User: The target is a cold-shock protein from Pseudomonadota, possibly just one domain of it, and the binder is an antibody Fv.

Target sequence: MHTRVCVARGSRGRTHRIQHEVIKDMQYGTVKWFNDAKGFGFISPEDGSADVFVHFSAINAKGFRSLQEGQRVSYQLTQGPKGAQASEVTIAAEA

Starting design: VH: QVQLVQSGAEVKKPGASVKVSCKASGYTFTSYVISWVRQAPGQGLEWMGVIYPGGDKDYAQKLQGRVTMTTDTSTSTAYMELRSLRSDDTAVYYCARYDLSRTDVWGQGTTVTVSS VL: DIQMTQSPSSLSASVGDRVTITCRASEDIYILLSWYQQKPGKAPKLLIYAASSLQTGVPSRFSGSGSGTDFTLTISSLQPEDFATYYCQQLWDSFTFGQGTKLEIK

Here is the predicted structure of the unmutated complex.
Amino acid sequence: MHTRVCVARGSRGRTHRIQHEVIKDMQYGTVKWFNDAKGFGFISPEDGSADVFVHFSAINAKGFRSLQEGQRVSYQLTQGPKGAQASEVTIAAEA
Amino acid sequence: QVQLVQSGAEVKKPGASVKVSCKASGYTFTSYVISWVRQAPGQGLEWMGVIYPGGDKDYAQKLQGRVTMTTDTSTSTAYMELRSLRSDDTAVYYCARYDLSRTDVWGQGTTVTVSS
Amino acid sequence: DIQMTQSPSSLSASVGDRVTITCRASEDIYILLSWYQQKPGKAPKLLIYAASSLQTGVPSRFSGSGSGTDFTLTISSLQPEDFATYYCQQLWDSFTFGQGTKLEIK
């Protein structure tokens, strides 16, 4: 599913364009906790902002969709009625 | 293949206790949560509580103090005991497997009748 | 405990109709909302989990939407086998059910 769809990265002021490609900024964070039985948990963003809800269905992984406390992840923010939720959650490699 | 089979119907007097069993098969019992739900005649579903792997429990506030949920991992069986029975505890009692924010497999139900 | 309020309590509809049932939570439950179908004398059957995810084996005419406190179950074209009672359940904390919606044939 494509995340809808923000501003395209394109020329500014060169040509007149009406379309925008939606590009969601990738965020990075560390899994604060994730309960395998319940299928959800929270991510602590690297930028220090408020914890972000993550549901197992938002995890980009084959097979069992789970996270472990302390894993570094990349994700996109999706605004819900009461706050941000993670989507497209992927385990990120450590440097 | 995944199956939850419950114990048979019970008739109890007020003040007694009832213990319903729920035997699991077709999956790794110790990896999943068991939820208990009841339904009084003609009424809606009422969540009673859950028991997690490892034995942690979470009970509905209304039933706190009267309910105990346990498991026996050697027989892959969950139990729900309700004490100090009243006539309004008359219901069909279900066990269900809780997994990943959903309750996907249900037992057949156990009718408990509380009457004088 | 989180209270779940379903609307309507009962509904009459004809085969082929589009049916919408709503569920409101007393506090934010994110997407942790399931929908069930129950026929008389039978255990409930899971239809939708995580607000909008269709359970395996459930016909695609069933769909769910919502997040936070307001949720909707839609049946796009009602079939004779869809006459039943429908329940929502929140799975954030204390896993409470809505009071149910009885769907009857008109």

What is the site like?

Expert: It combines an aromatic strand surface, including target F40, F42, F53 and H55, with helical F56 and S57 and loops bearing D36, A37, K38, F64, R65 and K82. Numbering is sequential along each chain. Every structure here, and every gain, loss or lack of change, is a computed estimate rather than a measurement.

User: What does heavy S101M/light Y30I do?

Expert: Predicted binding is much weaker. Heavy S101 in CDR-H3 hydrogen-bonds to target H55 and the K38 backbone, while light Y30 in CDR-L1 rests against target F42 and F53. The candidate gives up a hydroxyl and an aromatic ring and has no reliable pose. Either loss could be responsible.

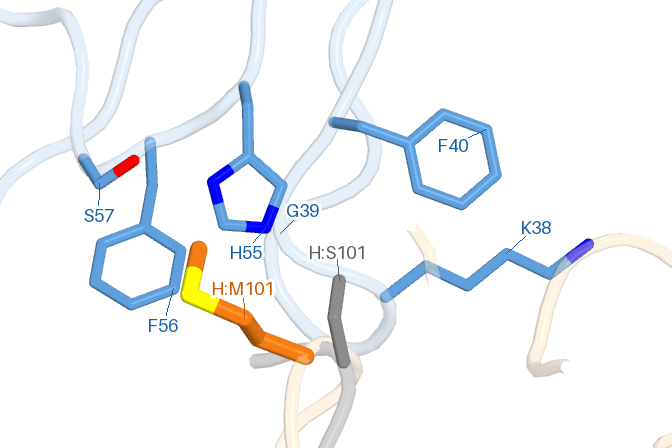
Heavy S101M is overlaid on the earlier pose near target K38 and H55, with the old side chain gray, the new orange and target residues blue. Throughout, dashed lines are the polar contacts of just the one model drawn; the text counts only contacts that most of the models share.

User: And light S53L?

Expert: Computed binding goes up, making this the working design. The CDR-L2 serine has no lasting contact, whereas leucine grazes target S57. Light D28 also loosens against target K82. Extra nonpolar surface may help, but these contacts hardly explain the gain.

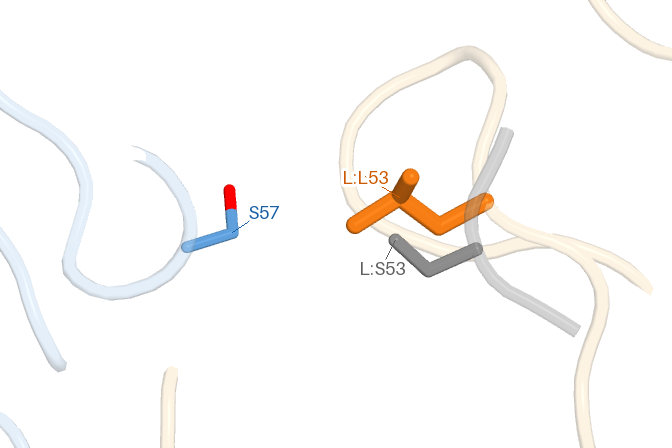
Light S53L is shown with target S57.

User: How does heavy Y52L fare?

Expert: Predicted affinity decreases sharply. This CDR-H2 tyrosine lies against target K38, and with leucine the complex cannot be placed dependably. A broad ring probably supports the lysine's long side chain better than a shorter, branched group.

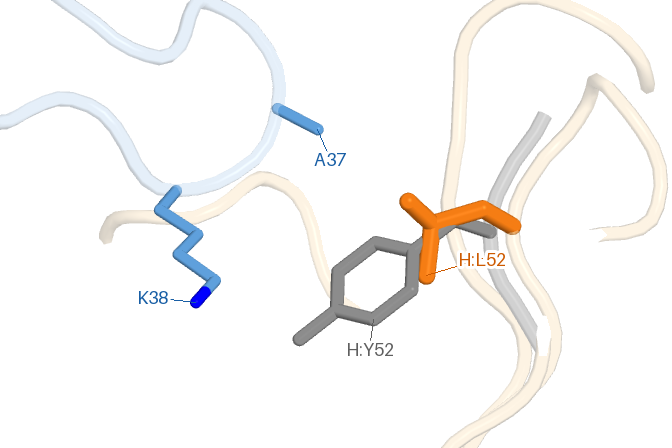
Heavy Y52L is superimposed on the earlier pose beside target A37 and K38.

User: What about light L53P?

Expert: It comes out behind in the prediction. The faint touch on target S57 disappears, and proline may also constrain CDR-L2 unfavorably. The working design keeps leucine.

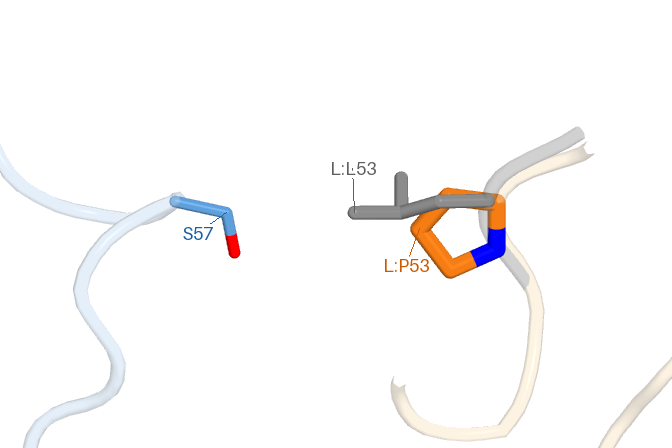
Light L53P appears next to target S57.

User: And light Y30I/L53P together?

Expert: The modelled interface deteriorates greatly, leaving no trustworthy pose. The drop exceeds that from proline alone, which suggests that isoleucine poorly replaces the light Y30 ring against target F42 and F53, at least in this pairing.

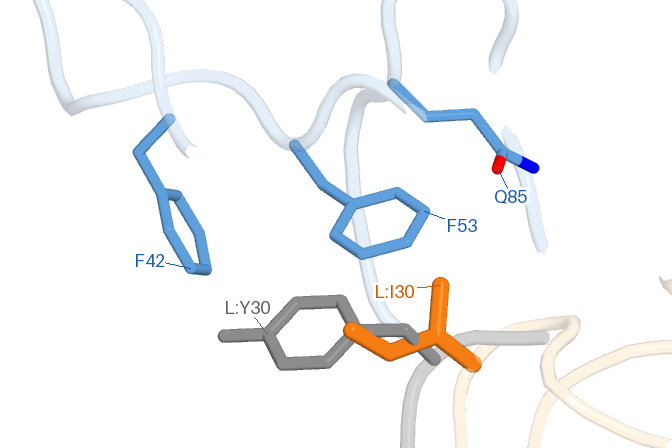
Light Y30I is drawn with target F42, F53 and Q85.

User: What happens with heavy D99N/light L32F?

Expert: Computed binding falls steeply. Heavy D99 in CDR-H3 only skims target A37, while light L32 in CDR-L1 nestles against target F40 and F53. One edit removes a charge and the other adds bulk. With no settled pose, this candidate cannot separate their effects.

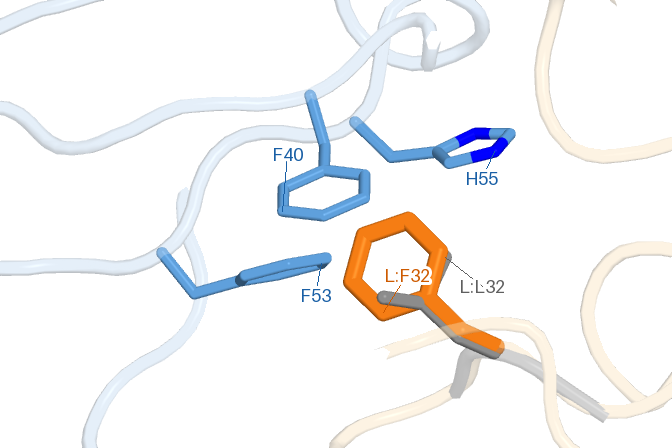
Light L32F is laid over the earlier pose near target F40, F53 and H55.

User: How about light I31G?

Expert: Predicted binding is far weaker, and the pose becomes uncertain. In the working design, this CDR-L1 isoleucine sits against target F53, H55 and Q85. Glycine removes the whole side chain, probably leaving a gap and a floppier loop.

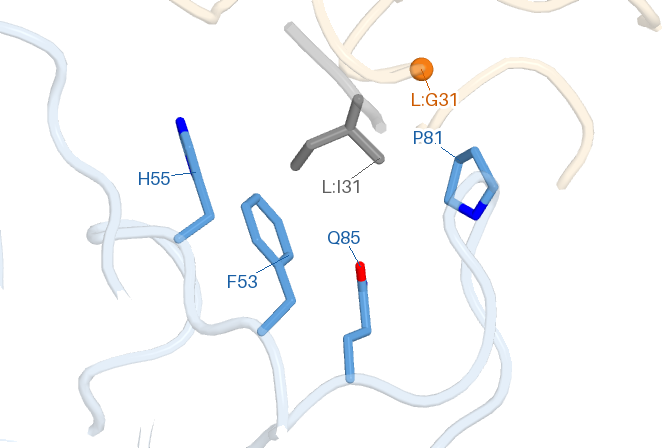
Light I31G is shown among target F53, H55, P81 and Q85.

User: What does light L32F do alone?

Expert: It lands far behind in the prediction, again without a dependable pose. This edit is therefore enough for a large loss, even with heavy D99 intact. Target F40 and F53 might seem natural partners for another ring, but the space that suits leucine is probably too tight for it.

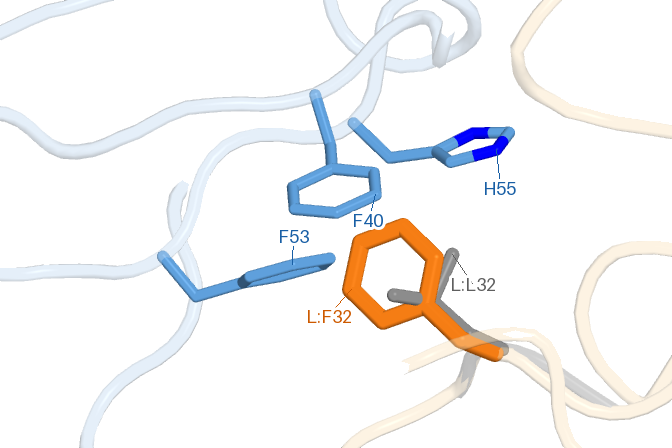
Light L32F is overlaid on the earlier pose with target F40, F53 and H55.

User: And heavy Y98I/L100I?

Expert: Predicted affinity decreases. In CDR-H3, heavy Y98 leans on target K38, a contact isoleucine does not sustain. Heavy I100 still meets target F56 but lacks the backbone hydrogen bond that leucine makes with target A37. Branching close to the backbone may shift the loop, though either edit could account for the decline.

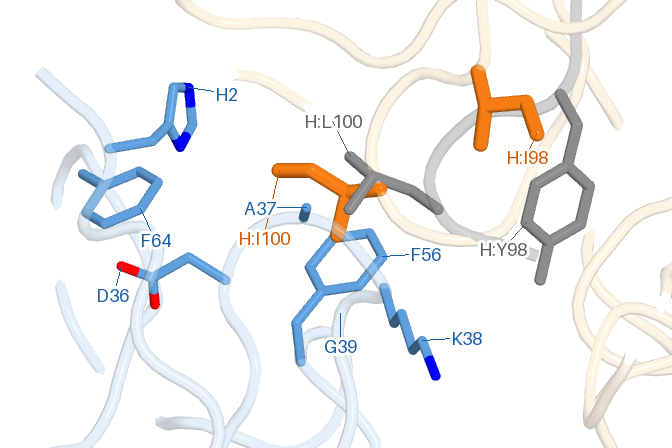
Heavy Y98I/L100I is drawn near target A37, K38 and F56.

User: What about heavy L100I/light L32G?

Expert: The modelled interface deteriorates severely, and no clear pose emerges. Heavy L100 normally engages target A37 and F56, and light L32 covers target F40 and F53. Since the previous candidate retains a pose with heavy I100, stripping away the light L32 side chain is the likelier cause, though it is not isolated.

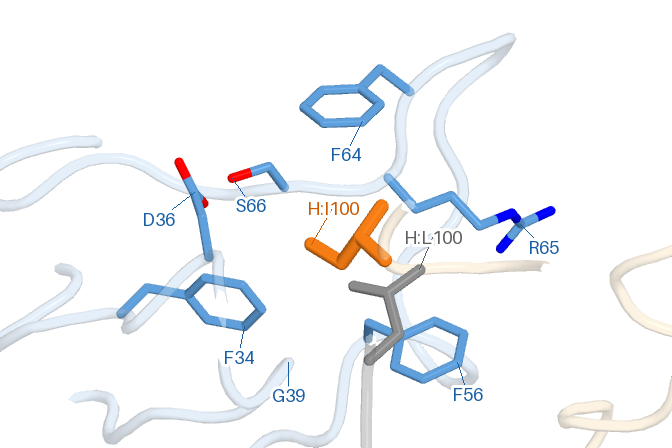
Heavy L100I appears with target D36, F56 and F64.

User: How does heavy D58E/light D28E fare?

Expert: Predicted binding is stronger, and both edits join the working design. Heavy D58 in CDR-H2 has no steady partner, but glutamate, one carbon longer, forms a salt bridge with target K38. In CDR-L1, light D28 brushes target K82, and E28 brushes both K82 and G83. Heavy Y52 also gains contact with target A37. The salt bridge is a plausible explanation, but neither edit is assessed alone.

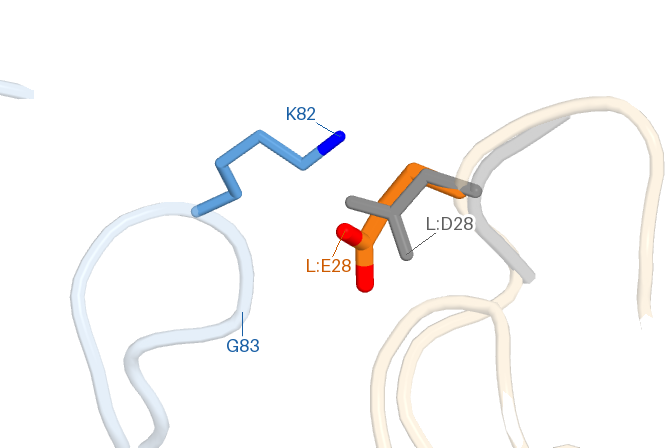
Light D28E is shown beside target K82 and G83.

User: And light L53D?

Expert: Computed binding goes down. Aspartate trades leucine's slight contact with target S57 for a salt bridge to target K82. An exposed charge pair may not repay the cost of shedding water, so a new salt bridge does not guarantee a gain. Leucine stays.

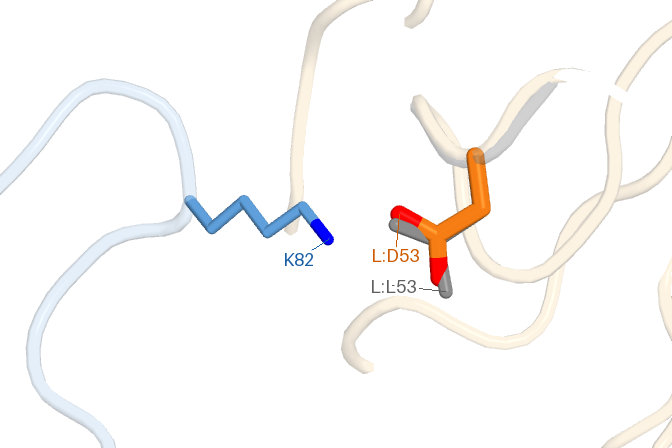
Light L53D is drawn with target K82, with the old binder laid onto the new pose.

User: What does heavy S101D do?

Expert: Predicted affinity drops sharply, with no reliable pose. Serine hydrogen-bonds to the target K38 backbone through both its own backbone and its side chain. Aspartate is larger and charged, and cannot donate a hydrogen bond as a hydroxyl does, so it probably fits poorly despite the nearby lysine.

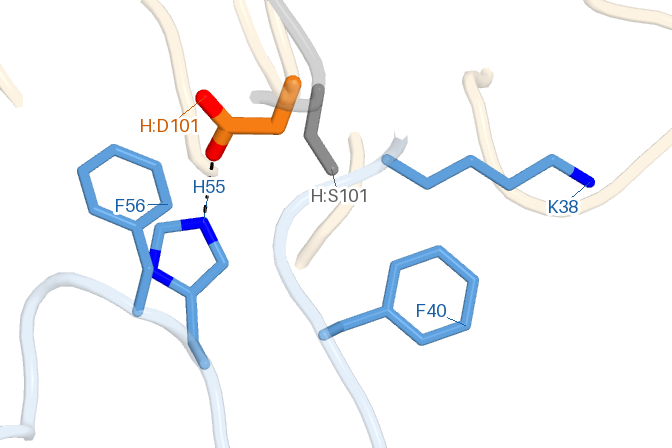
Heavy S101D is shown near target K38, F40 and H55.

User: And heavy S101W?

Expert: This candidate comes out far behind in the prediction, its placement unresolved. Tryptophan puts a bulky ring system where serine closely approaches the target K38 backbone. Together with the aspartate result, that suggests the spot needs a small hydroxyl side chain.

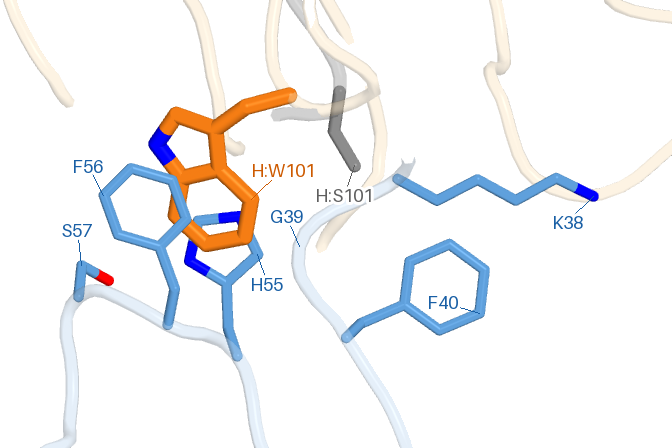
Heavy S101W is superimposed on the earlier pose among target K38, F40, H55 and F56.

User: What about heavy L100R?

Expert: The modelled interface improves, and arginine enters the working design. It preserves leucine's backbone hydrogen bond to target A37 and its contact with F56. It adds a salt bridge with target D36, hydrogen bonds to the D36 and R65 backbones, and packing against F64. Its long stem seems to do leucine's job while its charged tip reaches polar partners.

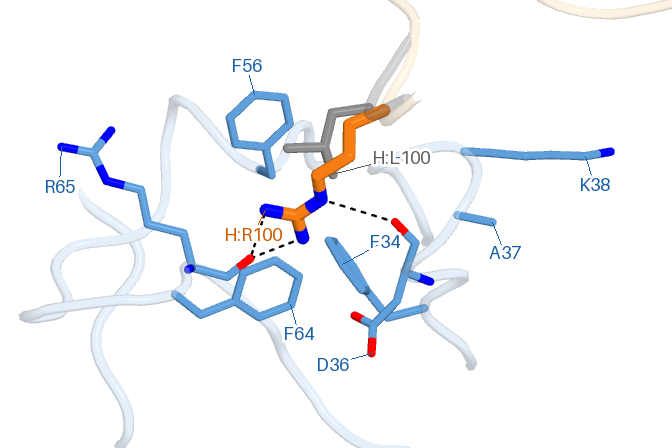
Heavy L100R is drawn with target D36, A37, F56, F64 and R65.

User: How does light I31V/L32D fare?

Expert: Predicted binding is much weaker, and the pose is indeterminate. Valine shortens the side chain lying on target F53 and H55, while aspartate brings a charge to target F40 and F53. Burying that charge seems the harsher change, but the edits are not separated.

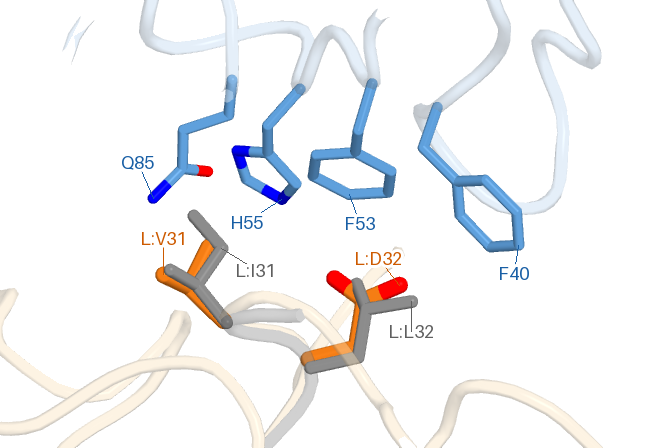
Light I31V/L32D is laid over the earlier pose near target F40, F53 and H55.

User: And light Y30N/L32Y?

Expert: Computed binding goes down a long way, with no convincing pose. Asparagine removes the ring that meets target F42 and F53, and tyrosine may crowd target F40 and F53, as suspected for light L32F. Both could contribute.

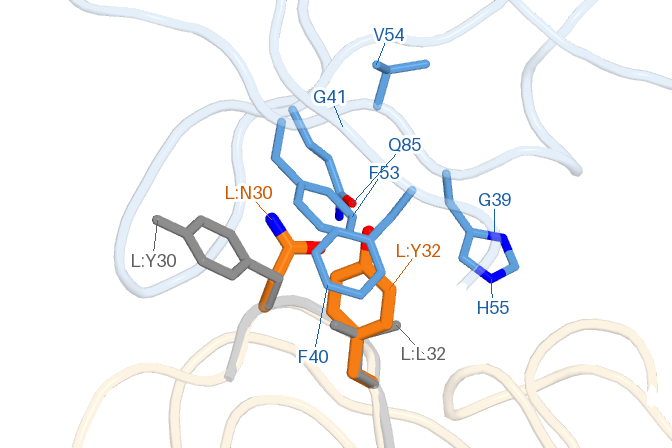
Light Y30N/L32Y is overlaid on the earlier pose with target F40, F53 and H55.

User: What happens with heavy R100I?

Expert: Predicted affinity decreases greatly. Isoleucine contacts target G39 and F56, but the D36 salt bridge, the F64 packing and the hydrogen bonds to D36, A37 and R65 all disappear. Nonpolar contact alone apparently cannot replace that network, so arginine remains.

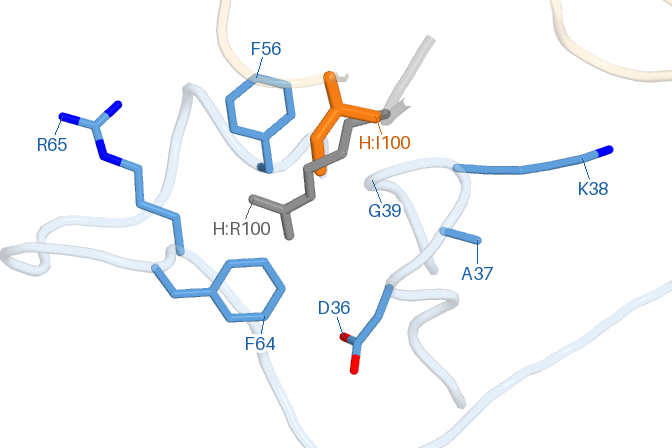
Heavy R100I appears among target D36, G39, F56, F64 and R65.

User: Which design is best overall?

Expert: The one carrying heavy D58E/L100R and light D28E/S53L. Its predicted binding is far stronger than the starting design's, and its interface is modelled with confidence.

Final design: VH: QVQLVQSGAEVKKPGASVKVSCKASGYTFTSYVISWVRQAPGQGLEWMGVIYPGGDKEYAQKLQGRVTMTTDTSTSTAYMELRSLRSDDTAVYYCARYDRSRTDVWGQGTTVTVSS VL: DIQMTQSPSSLSASVGDRVTITCRASEEIYILLSWYQQKPGKAPKLLIYAASLLQTGVPSRFSGSGSGTDFTLTISSLQPEDFATYYCQQLWDSFTFGQGTKLEIK

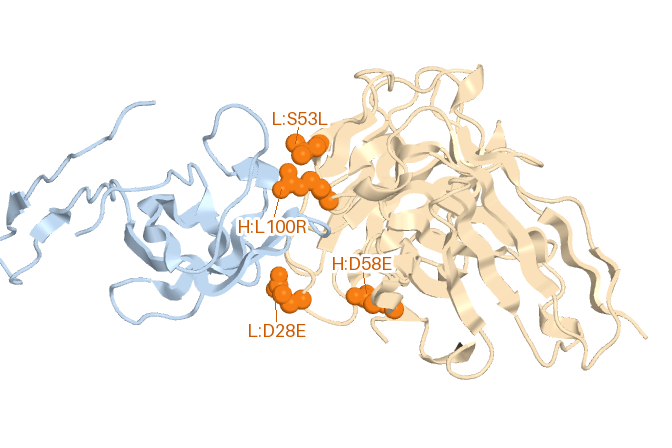
The whole final complex shows the target in pale blue and the binder in pale orange, with side chains that differ from the start as orange spheres.

User: So what does this target want from a binder?

Expert: The predictions favor hydrophobic cover for its aromatic face: a ring at light Y30 against target F42 and F53, and medium aliphatic side chains at light I31 and L32 against target F53, H55 and F40. The case for light Y30 rests on combined edits. Light W92 in CDR-L3 also covers target F40 and F42, though no candidate varies it.

Around target D36 to K38, they favor a long, positive side chain at heavy R100, a small hydroxyl at heavy S101, and rings at heavy Y52 and probably Y98. Heavy E58 supplies an acid that reaches target K38, although its benefit is seen only alongside light E28.

They disfavor bulk or negative charge at heavy 101, isoleucine at heavy 100, glycine at light 31, and rings at light 32, where glycine and aspartate are also suspect. At light 53, on the rim, leucine is preferred to serine, proline or aspartate.